Target, the probable bacterial chemoreceptor glutamine deamidase CheD: MTLEGNVIVGIAESAVVRVPLVLETKALGSCLGVAIYDCVAHSAGLLHAMLPERSAARSSARHKNSKFVDSGIRELVDGILKIGGKRLNLRAKIAGGANMFPSIQSSAPGIGARNYETALAVLDDLGIPLVASDVGGNYGRSVLFFTKTLQMLIKSINAADKTT

Starting design, a 77-residue minibinder: MSEEELLKLIARMLKKSDATTPEEQLSMVEQLMEEAKEQIKQNPDDKSKSKEYKDFYKILSIVKKMLEKAIEESKKQ

Computed backbone of the complex, before any changes:
Amino acid sequence: MTLEGNVIVGIAESAVVRVPLVLETKALGSCLGVAIYDCVAHSAGLLHAMLPERSAARSSARHKNSKFVDSGIRELVDGILKIGGKRLNLRAKIAGGANMFPSIQSSAPGIGARNYETALAVLDDLGIPLVASDVGGNYGRSVLFFTKTLQMLIKSINAADKTT
Amino acid sequence: MSEEELLKLIARMLKKSDATTPEEQLSMVEQLMEEAKEQIKQNPDDKSKSKEYKDFYKILSIVKKMLEKAIEESKKQ
Repeated sequence: MTLEGNVIVGIAESAVVRVPLVLETKALGSCLGVAIYDCVAHSAGLLHAMLPERSAARSSARHKNSKFVDSGIRELVDGILKIGGKRLNLRAKIAGGANMFPSIQSSAPGIGARNYETALAVLDDLGIPLVASDVGGNYGRSVLFFTKTLQMLIKSINAADKTT
Repeated sequence: MSEEELLKLIARMLKKSDATTPEEQLSMVEQLMEEAKEQIKQNPDDKSKSKEYKDFYKILSIVKKMLEKAIEESKKQ
């Protein structure tokens, strides 16, 4: 029961809810926060994924789908459809994917950038439009997703809150 | 980098993330540990970089254990 609180999505987790619930996730560094929602019914899910691709992980069978961007997005979509969401109504908003390691840098993209690239590829494969994104940088983010308005509130240190 | 320098770096990263509770700090530490592992994997022939990331990973794992203990102790209250 979350009538007086938000539905909290922890690291490597996801949740699917109906209106009028609010989804929240905190401490997005390189992790990606992905909201997927039905723009008519307002059913929605939020994912806090750590790594880009499930198949790239050693021993991936031991890990939740929601630990990975690719399997996590697919699982989130399935969950929304199971509670009556319609594929054609689905939209996405994304936040996170920071590079928290700027002083120890290689030539290869960090996990944050790869998380975002993977999300774009999966959403494109699923035909789900990306409505908004707030990704990159070198700072952490927290996210609230309001099912009543379909708005995502993005909070970060040293910056004004952003609603998209 | 020395152990002390690495601890200071971790503290700065936690502050930039606005991770204020032990649970939030643990989440950020786990994210940093995954990034260090990935950097080691992507630089297999650069032993200097690999050592830097391995040293960082060691310190992060100590910080992770301290945070896990703090979280567990708070549940006993």

The binder's three helices face a site made mostly of CheD loops. These offer backbone hydrogen-bonding groups around Ala27 to Cys31 and Asn138 to Gly140, and nonpolar side chains such as Ile11, Met50 and Phe101. A target helix adds Ile111 and Arg114.

All structures here are modeled, and every statement about binding is a prediction drawn from them, not a measurement. Each trial alters the parent, the best design so far.

## Trial 1: E38M

Problem: What happens when E38M removes a charge from binder helix 2?

Solution: The replacement is predicted to be neutral, and the parent stays. Methionine gives up the salt bridge to target Arg114 but still rests against Arg114 and Ile111, suggesting that the charge pair is dispensable.

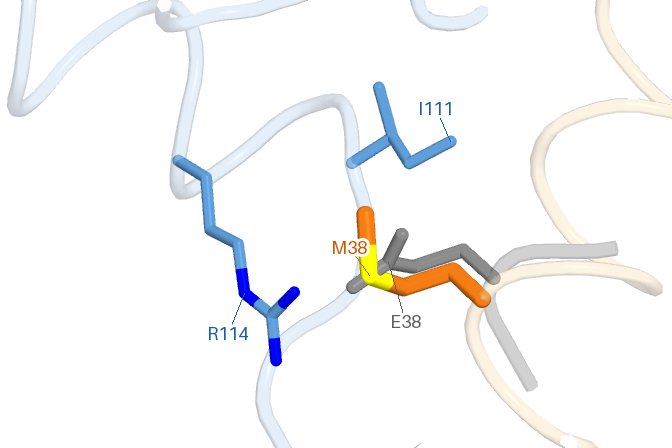
E38M beside target Ile111 and Arg114, with the old side chain gray, the new one orange and target residues blue. These views use one predicted model apiece and draw its polar contacts as dashes; the text follows the consensus of the predictions, so the two can differ.

## Trial 2: K16R and E24D

Problem: How do two charge-preserving replacements fare, K16R in helix 1 and E24D in helix 2?

Solution: They are predicted to boost binding and are carried forward. Arginine reaches target Tyr139, though lysine's hydrogen bond to the Asn138 backbone goes. The shorter aspartate loses the salt bridge to target Lys26 but touches both Lys26 and Ala27. Either replacement could account for the gain.

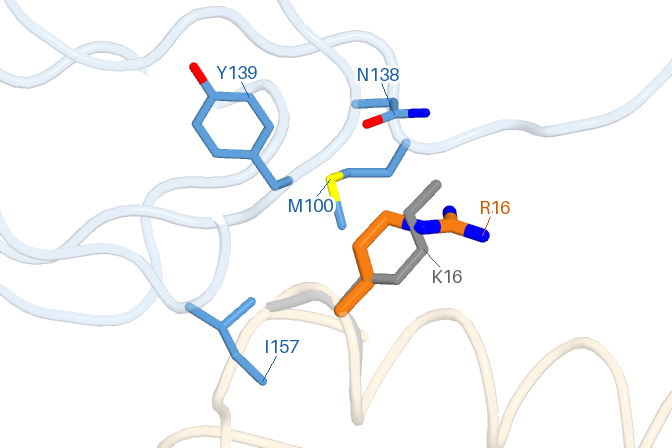
K16R with target Met100, Asn138, Tyr139 and Ile157.

## Trial 3: E30L

Problem: What does E30L, from acidic to nonpolar, do in helix 2?

Solution: It is predicted to stabilize the complex and joins the parent. Glutamate only grazes target Ile11 and Met50, whereas leucine settles against Ile11, probably a better match for that greasy surface.

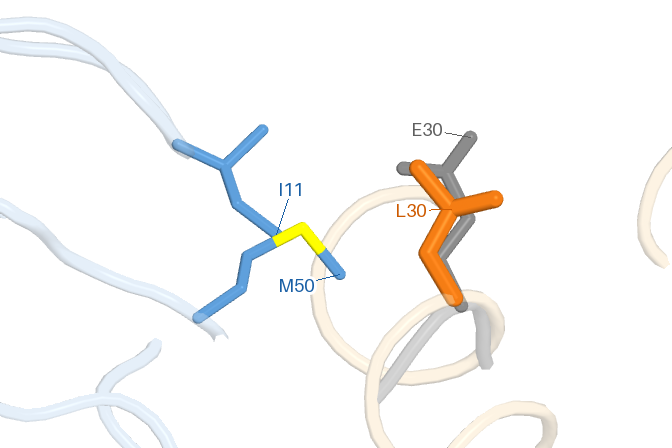
E30L with target Ile11 and Met50.

## Trial 4: R16K and Y53F

Problem: What follows from reverting with R16K while making Y53F in helix 3?

Solution: The pair is predicted to be neutral and is dropped. In the current parent, binder Arg16 hydrogen-bonds to the backbone of target Met100 and Asn138, and binder Tyr53 to that of target Ile104. These bonds vanish, so they may matter little, or the replacements may offset each other.

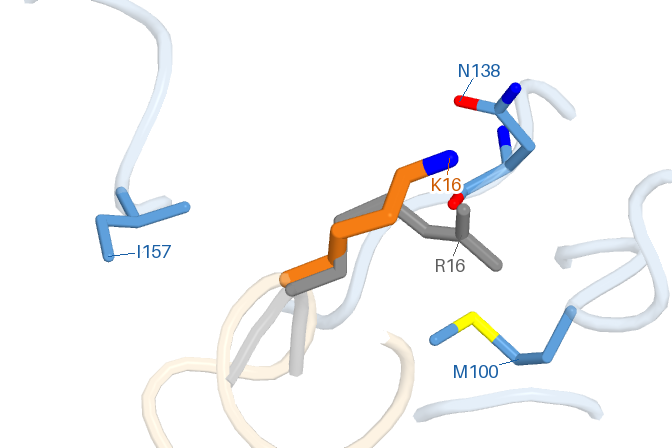
R16K with target Met100, Asn138 and Ile157.

## Trial 5: E34S and E38A

Problem: How does helix 2 respond when E34S and E38A trim two glutamates?

Solution: Predicted binding holds about level, and the parent stands. Serine largely withdraws from target Met50 and Leu51, while alanine keeps target Ile111 without bridging to Arg114. Neither glutamate appears essential.

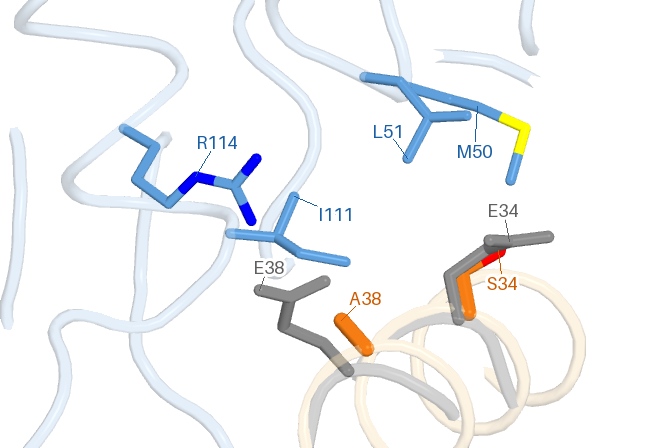
E34S and E38A with target Met50, Leu51, Ile111 and Arg114.

## Trial 6: E35A

Problem: What about trimming another helix 2 glutamate with E35A?

Solution: This is predicted to diminish binding and is not kept. Binder Glu35 lies against target Phe101 and Ile111 and hydrogen-bonds to the Ile111 backbone. Carboxylates suit the exposed amides at the start of a helix, and alanine's inability to bond there likely explains the cost.

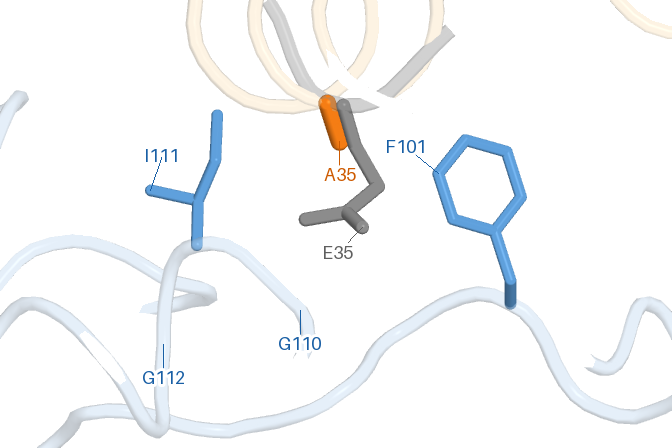
E35A with target Phe101, Gly110, Ile111 and Gly112.

## Trial 7: D18G and Y53F

Problem: How does Y53F fare alongside the loop replacement D18G?

Solution: The combination is predicted to be beneficial and becomes the parent. Glycine nearly loses touch with target Ile157, and phenylalanine keeps target Phe101 but releases Ile104. These losses do not explain the gain. Glycine might relax the loop, but neither replacement is tested alone.

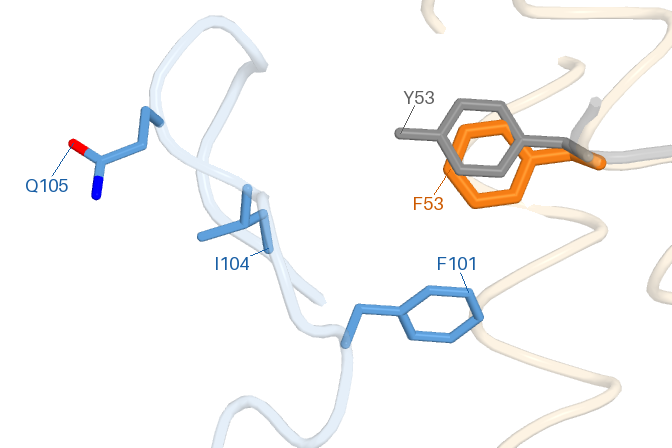
Y53F with target Phe101, Ile104 and Gln105.

## Trial 8: L32Q and E35A

Problem: What results from combining L32Q with E35A in helix 2?

Solution: Together they are predicted to destabilize the complex, so the parent remains. Binder Gln32 retains target Phe101, adds Met100 and hydrogen-bonds to Ser30. Alanine again forfeits the bond to target Ile111, which the new contacts apparently cannot make up for.

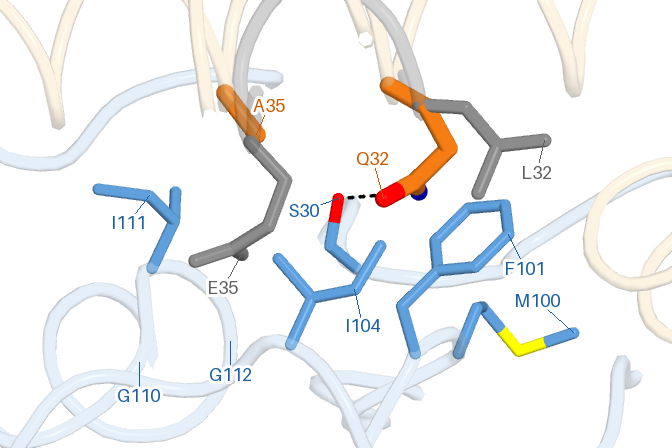
L32Q and E35A with target Ser30, Met100, Phe101 and Ile111.

## Trial 9: E35A and Q39E

Problem: What if E35A and Q39E shift the acid one turn along helix 2?

Solution: The shift is predicted to be deleterious and is discarded. Binder Glu39 merely brushes target Phe101 and Ser106, and Ala35 cannot bond to target Ile111. The carboxylate's placement seems to matter more than the overall charge.

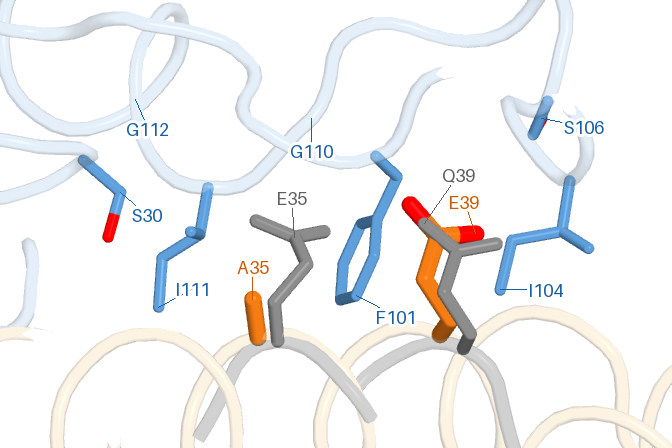
E35A and Q39E with target Phe101, Ser106, Gly110 and Ile111.

## Trial 10: K49V and F56I

Problem: What do the branched side chains of K49V and F56I do in helix 3?

Solution: Their predicted effect is neutral, and neither is retained. Binder position 49 stays at the fringe of the interface, while isoleucine takes over phenylalanine's contact with target Phe101.

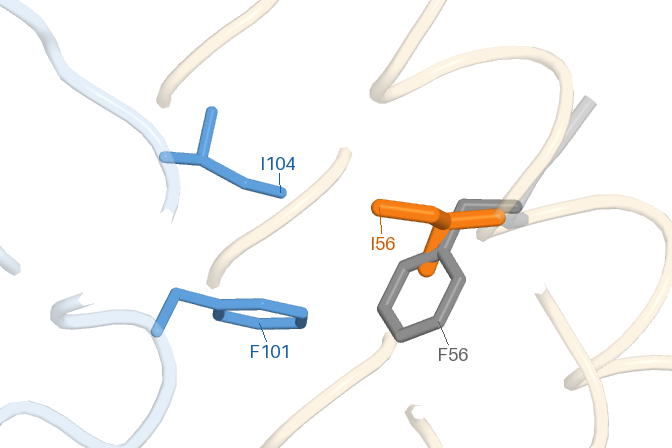
F56I with target Phe101 and Ile104.

## Trial 11: A36E

Problem: How does adding an acid to helix 2 through A36E turn out?

Solution: It is predicted to diminish binding, so alanine stays. Binder Ala36 lightly touches target Phe101, but glutamate finds no lasting partner, and neighboring binder Glu35 loses its own Phe101 contact. A larger, charged group may unsettle this nonpolar region.

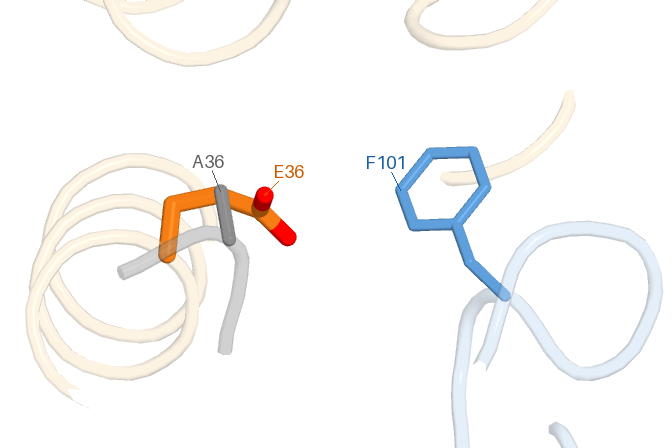
A36E with target Phe101.

## Trial 12: E35A

Problem: What does E35A alone do now that the parent carries D18G and Y53F?

Solution: It is again predicted to be deleterious and is rejected. Alanine touches target Phe101 but loses Gly110 and Ile111, including the backbone hydrogen bond. The preference for glutamate thus holds in both parents.

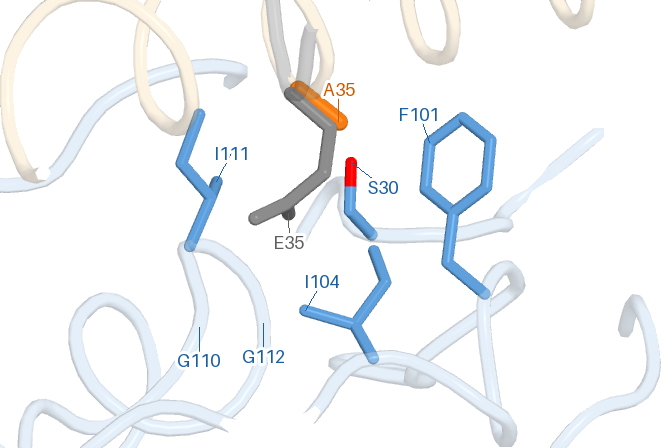
E35A with target Phe101, Gly110 and Ile111.

## Trial 13: Q31G

Problem: What happens when Q31G removes a side chain from helix 2?

Solution: The replacement is predicted to destabilize the complex and is dropped. Binder Gln31 hydrogen-bonds to the backbone of target Ala27, Gly29, Ser30 and Cys31, its amide being both donor and acceptor. Glycine loses this network and may loosen the helix. Binder Glu35 also exchanges its bond to target Ile111 for one to Ser30.

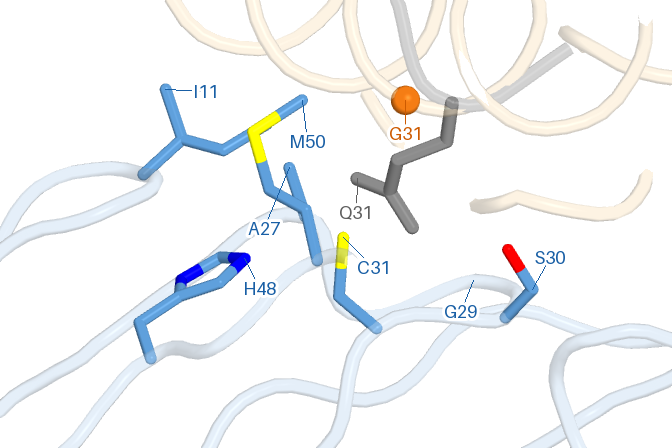
Q31G with target Ile11, Ala27, Gly29, Ser30 and Cys31.

## Trial 14: M13R and K49I

Problem: What comes of M13R in helix 1 with K49I in helix 3?

Solution: They are predicted to diminish binding, leaving the parent in place. Arginine trades methionine's contact with target Phe101 for a hydrogen bond to the Met100 backbone. Binder position 49 remains peripheral, so lost nonpolar packing is a plausible, though unisolated, cause.

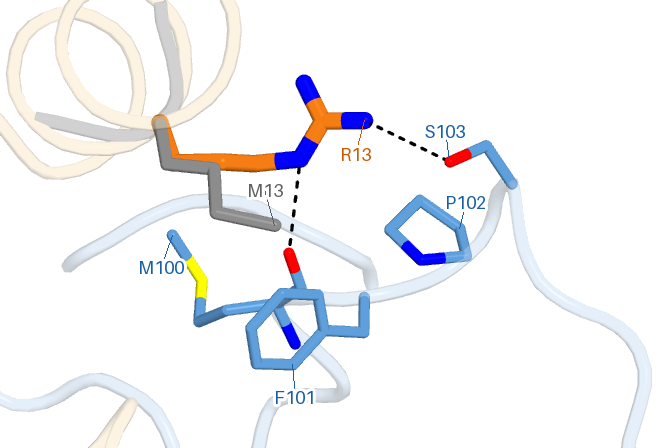
M13R with target Met100, Phe101, Pro102 and Ser103.

## Trial 15: F56I

Problem: How does F56I behave by itself?

Solution: It is predicted to be neutral, and the parent keeps phenylalanine. Both side chains meet target Phe101, suggesting that this helix 3 position can do without an aromatic ring.

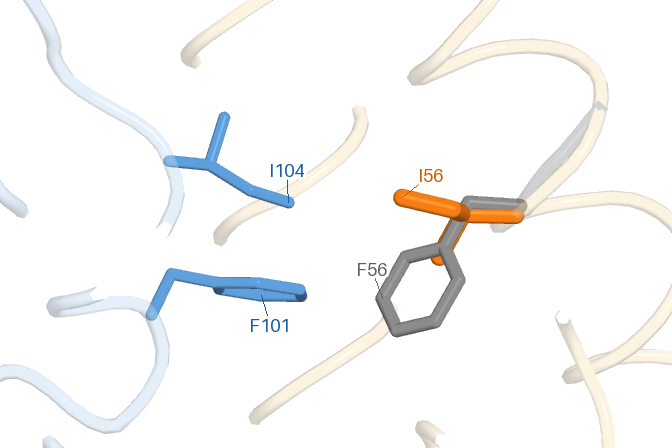
F56I with target Phe101 and Ile104.

## Trial 16: R16Y and D24S

Problem: What if R16Y and D24S remove charges from helices 1 and 2?

Solution: The pair is predicted to destabilize the complex greatly and is discarded. Tyrosine preserves the main-chain hydrogen bond with target Gly140 but loses arginine's hold on Met100, Asn138 and Tyr139. Serine leaves target Lys26 and scarcely reaches Ala27. Both losses may contribute.

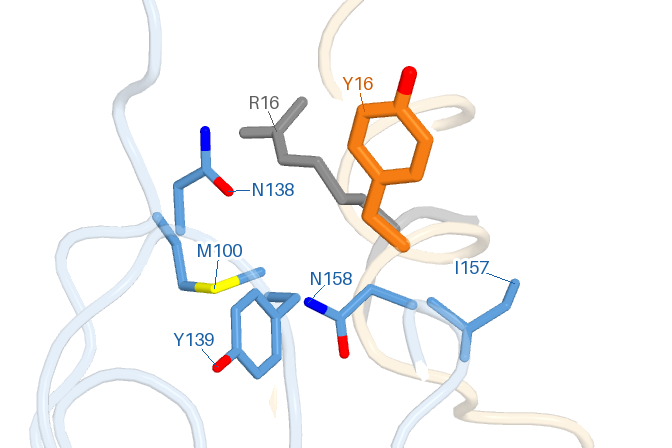
R16Y with target Met100, Asn138 and Tyr139.

## Trial 17: Q31W and Q39L

Problem: How do the hydrophobic replacements Q31W and Q39L fare in helix 2?

Solution: They are predicted to diminish binding sharply, and neither is kept. The binder cannot be placed reliably, so its new contacts are unknown. Since binder Gln39 only skims target Ser107, the likelier cause is bulky tryptophan disrupting the backbone bonds made by binder Gln31.

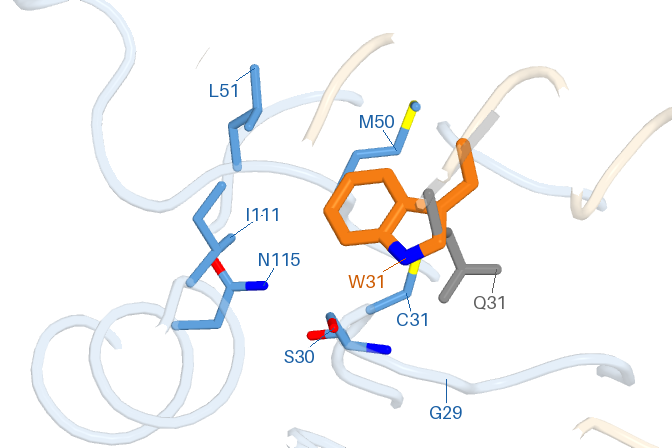
Q31W with target Gly29, Ser30, Cys31 and Met50.

## Trial 18: E35P

Problem: What does E35P do within helix 2?

Solution: It is predicted to be strongly deleterious, and the parent stands. Proline touches target Ile111 without hydrogen-bonding and loses Phe101 and Gly110. Binder Glu38 and Phe53 also lose packing contacts. Proline distorts helices, which may explain why it costs more than alanine.

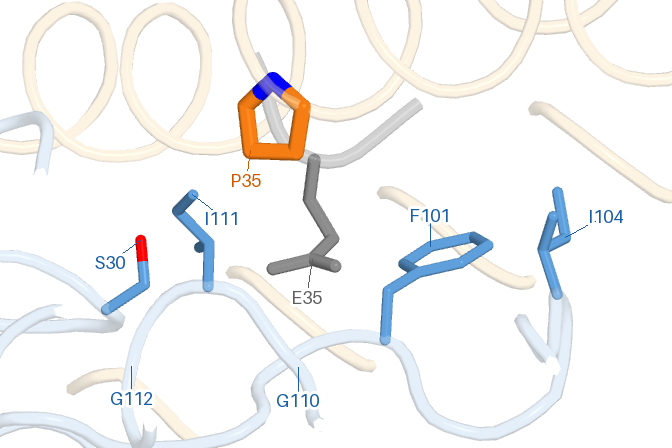
E35P with target Phe101, Gly110, Ile111 and Gly112.

## What CheD wants from a binder

The best design carries K16R, D18G, E24D, E30L and Y53F. It is predicted to bind far better than the start, with a confidently modeled interface.

Final sequence: MSEEELLKLIARMLKRSGATTPEDQLSMVLQLMEEAKEQIKQNPDDKSKSKEFKDFYKILSIVKKMLEKAIEESKKQ

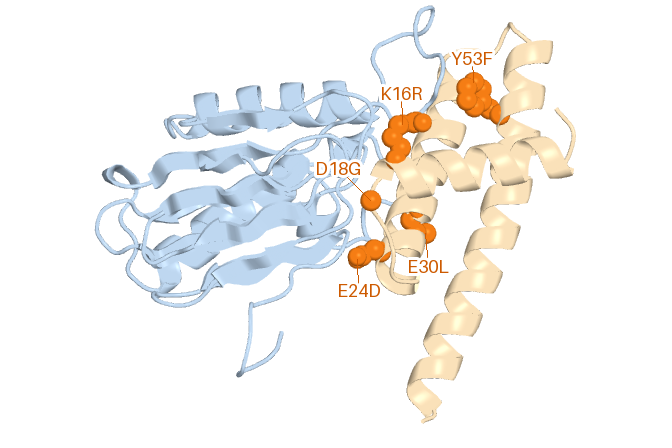
The final complex, with the target pale blue, the binder pale orange and side chains that differ from the start as orange spheres.

The predictions favor polar side chains that reach the target's backbone: binder Gln31 at the target loop from Ala27 to Cys31, and binder Glu35 at target Ile111. Around them they favor nonpolar packing, with binder Leu30 near target Ile11, and binder Met13, Leu32, Phe53 and either phenylalanine or isoleucine at 56 around target Phe101. Binder Arg16, Asp24, Gly18 and Phe53 are favored too, though only on evidence from paired replacements.

Binder positions 34, 38 and 49 appear tolerant. The predictions argue against removing or greatly enlarging the side chain at 31, moving the acid from 35 or putting proline there, adding charge at 13 or 36 beside target Phe101, and stripping the charges from 16 and 24 together.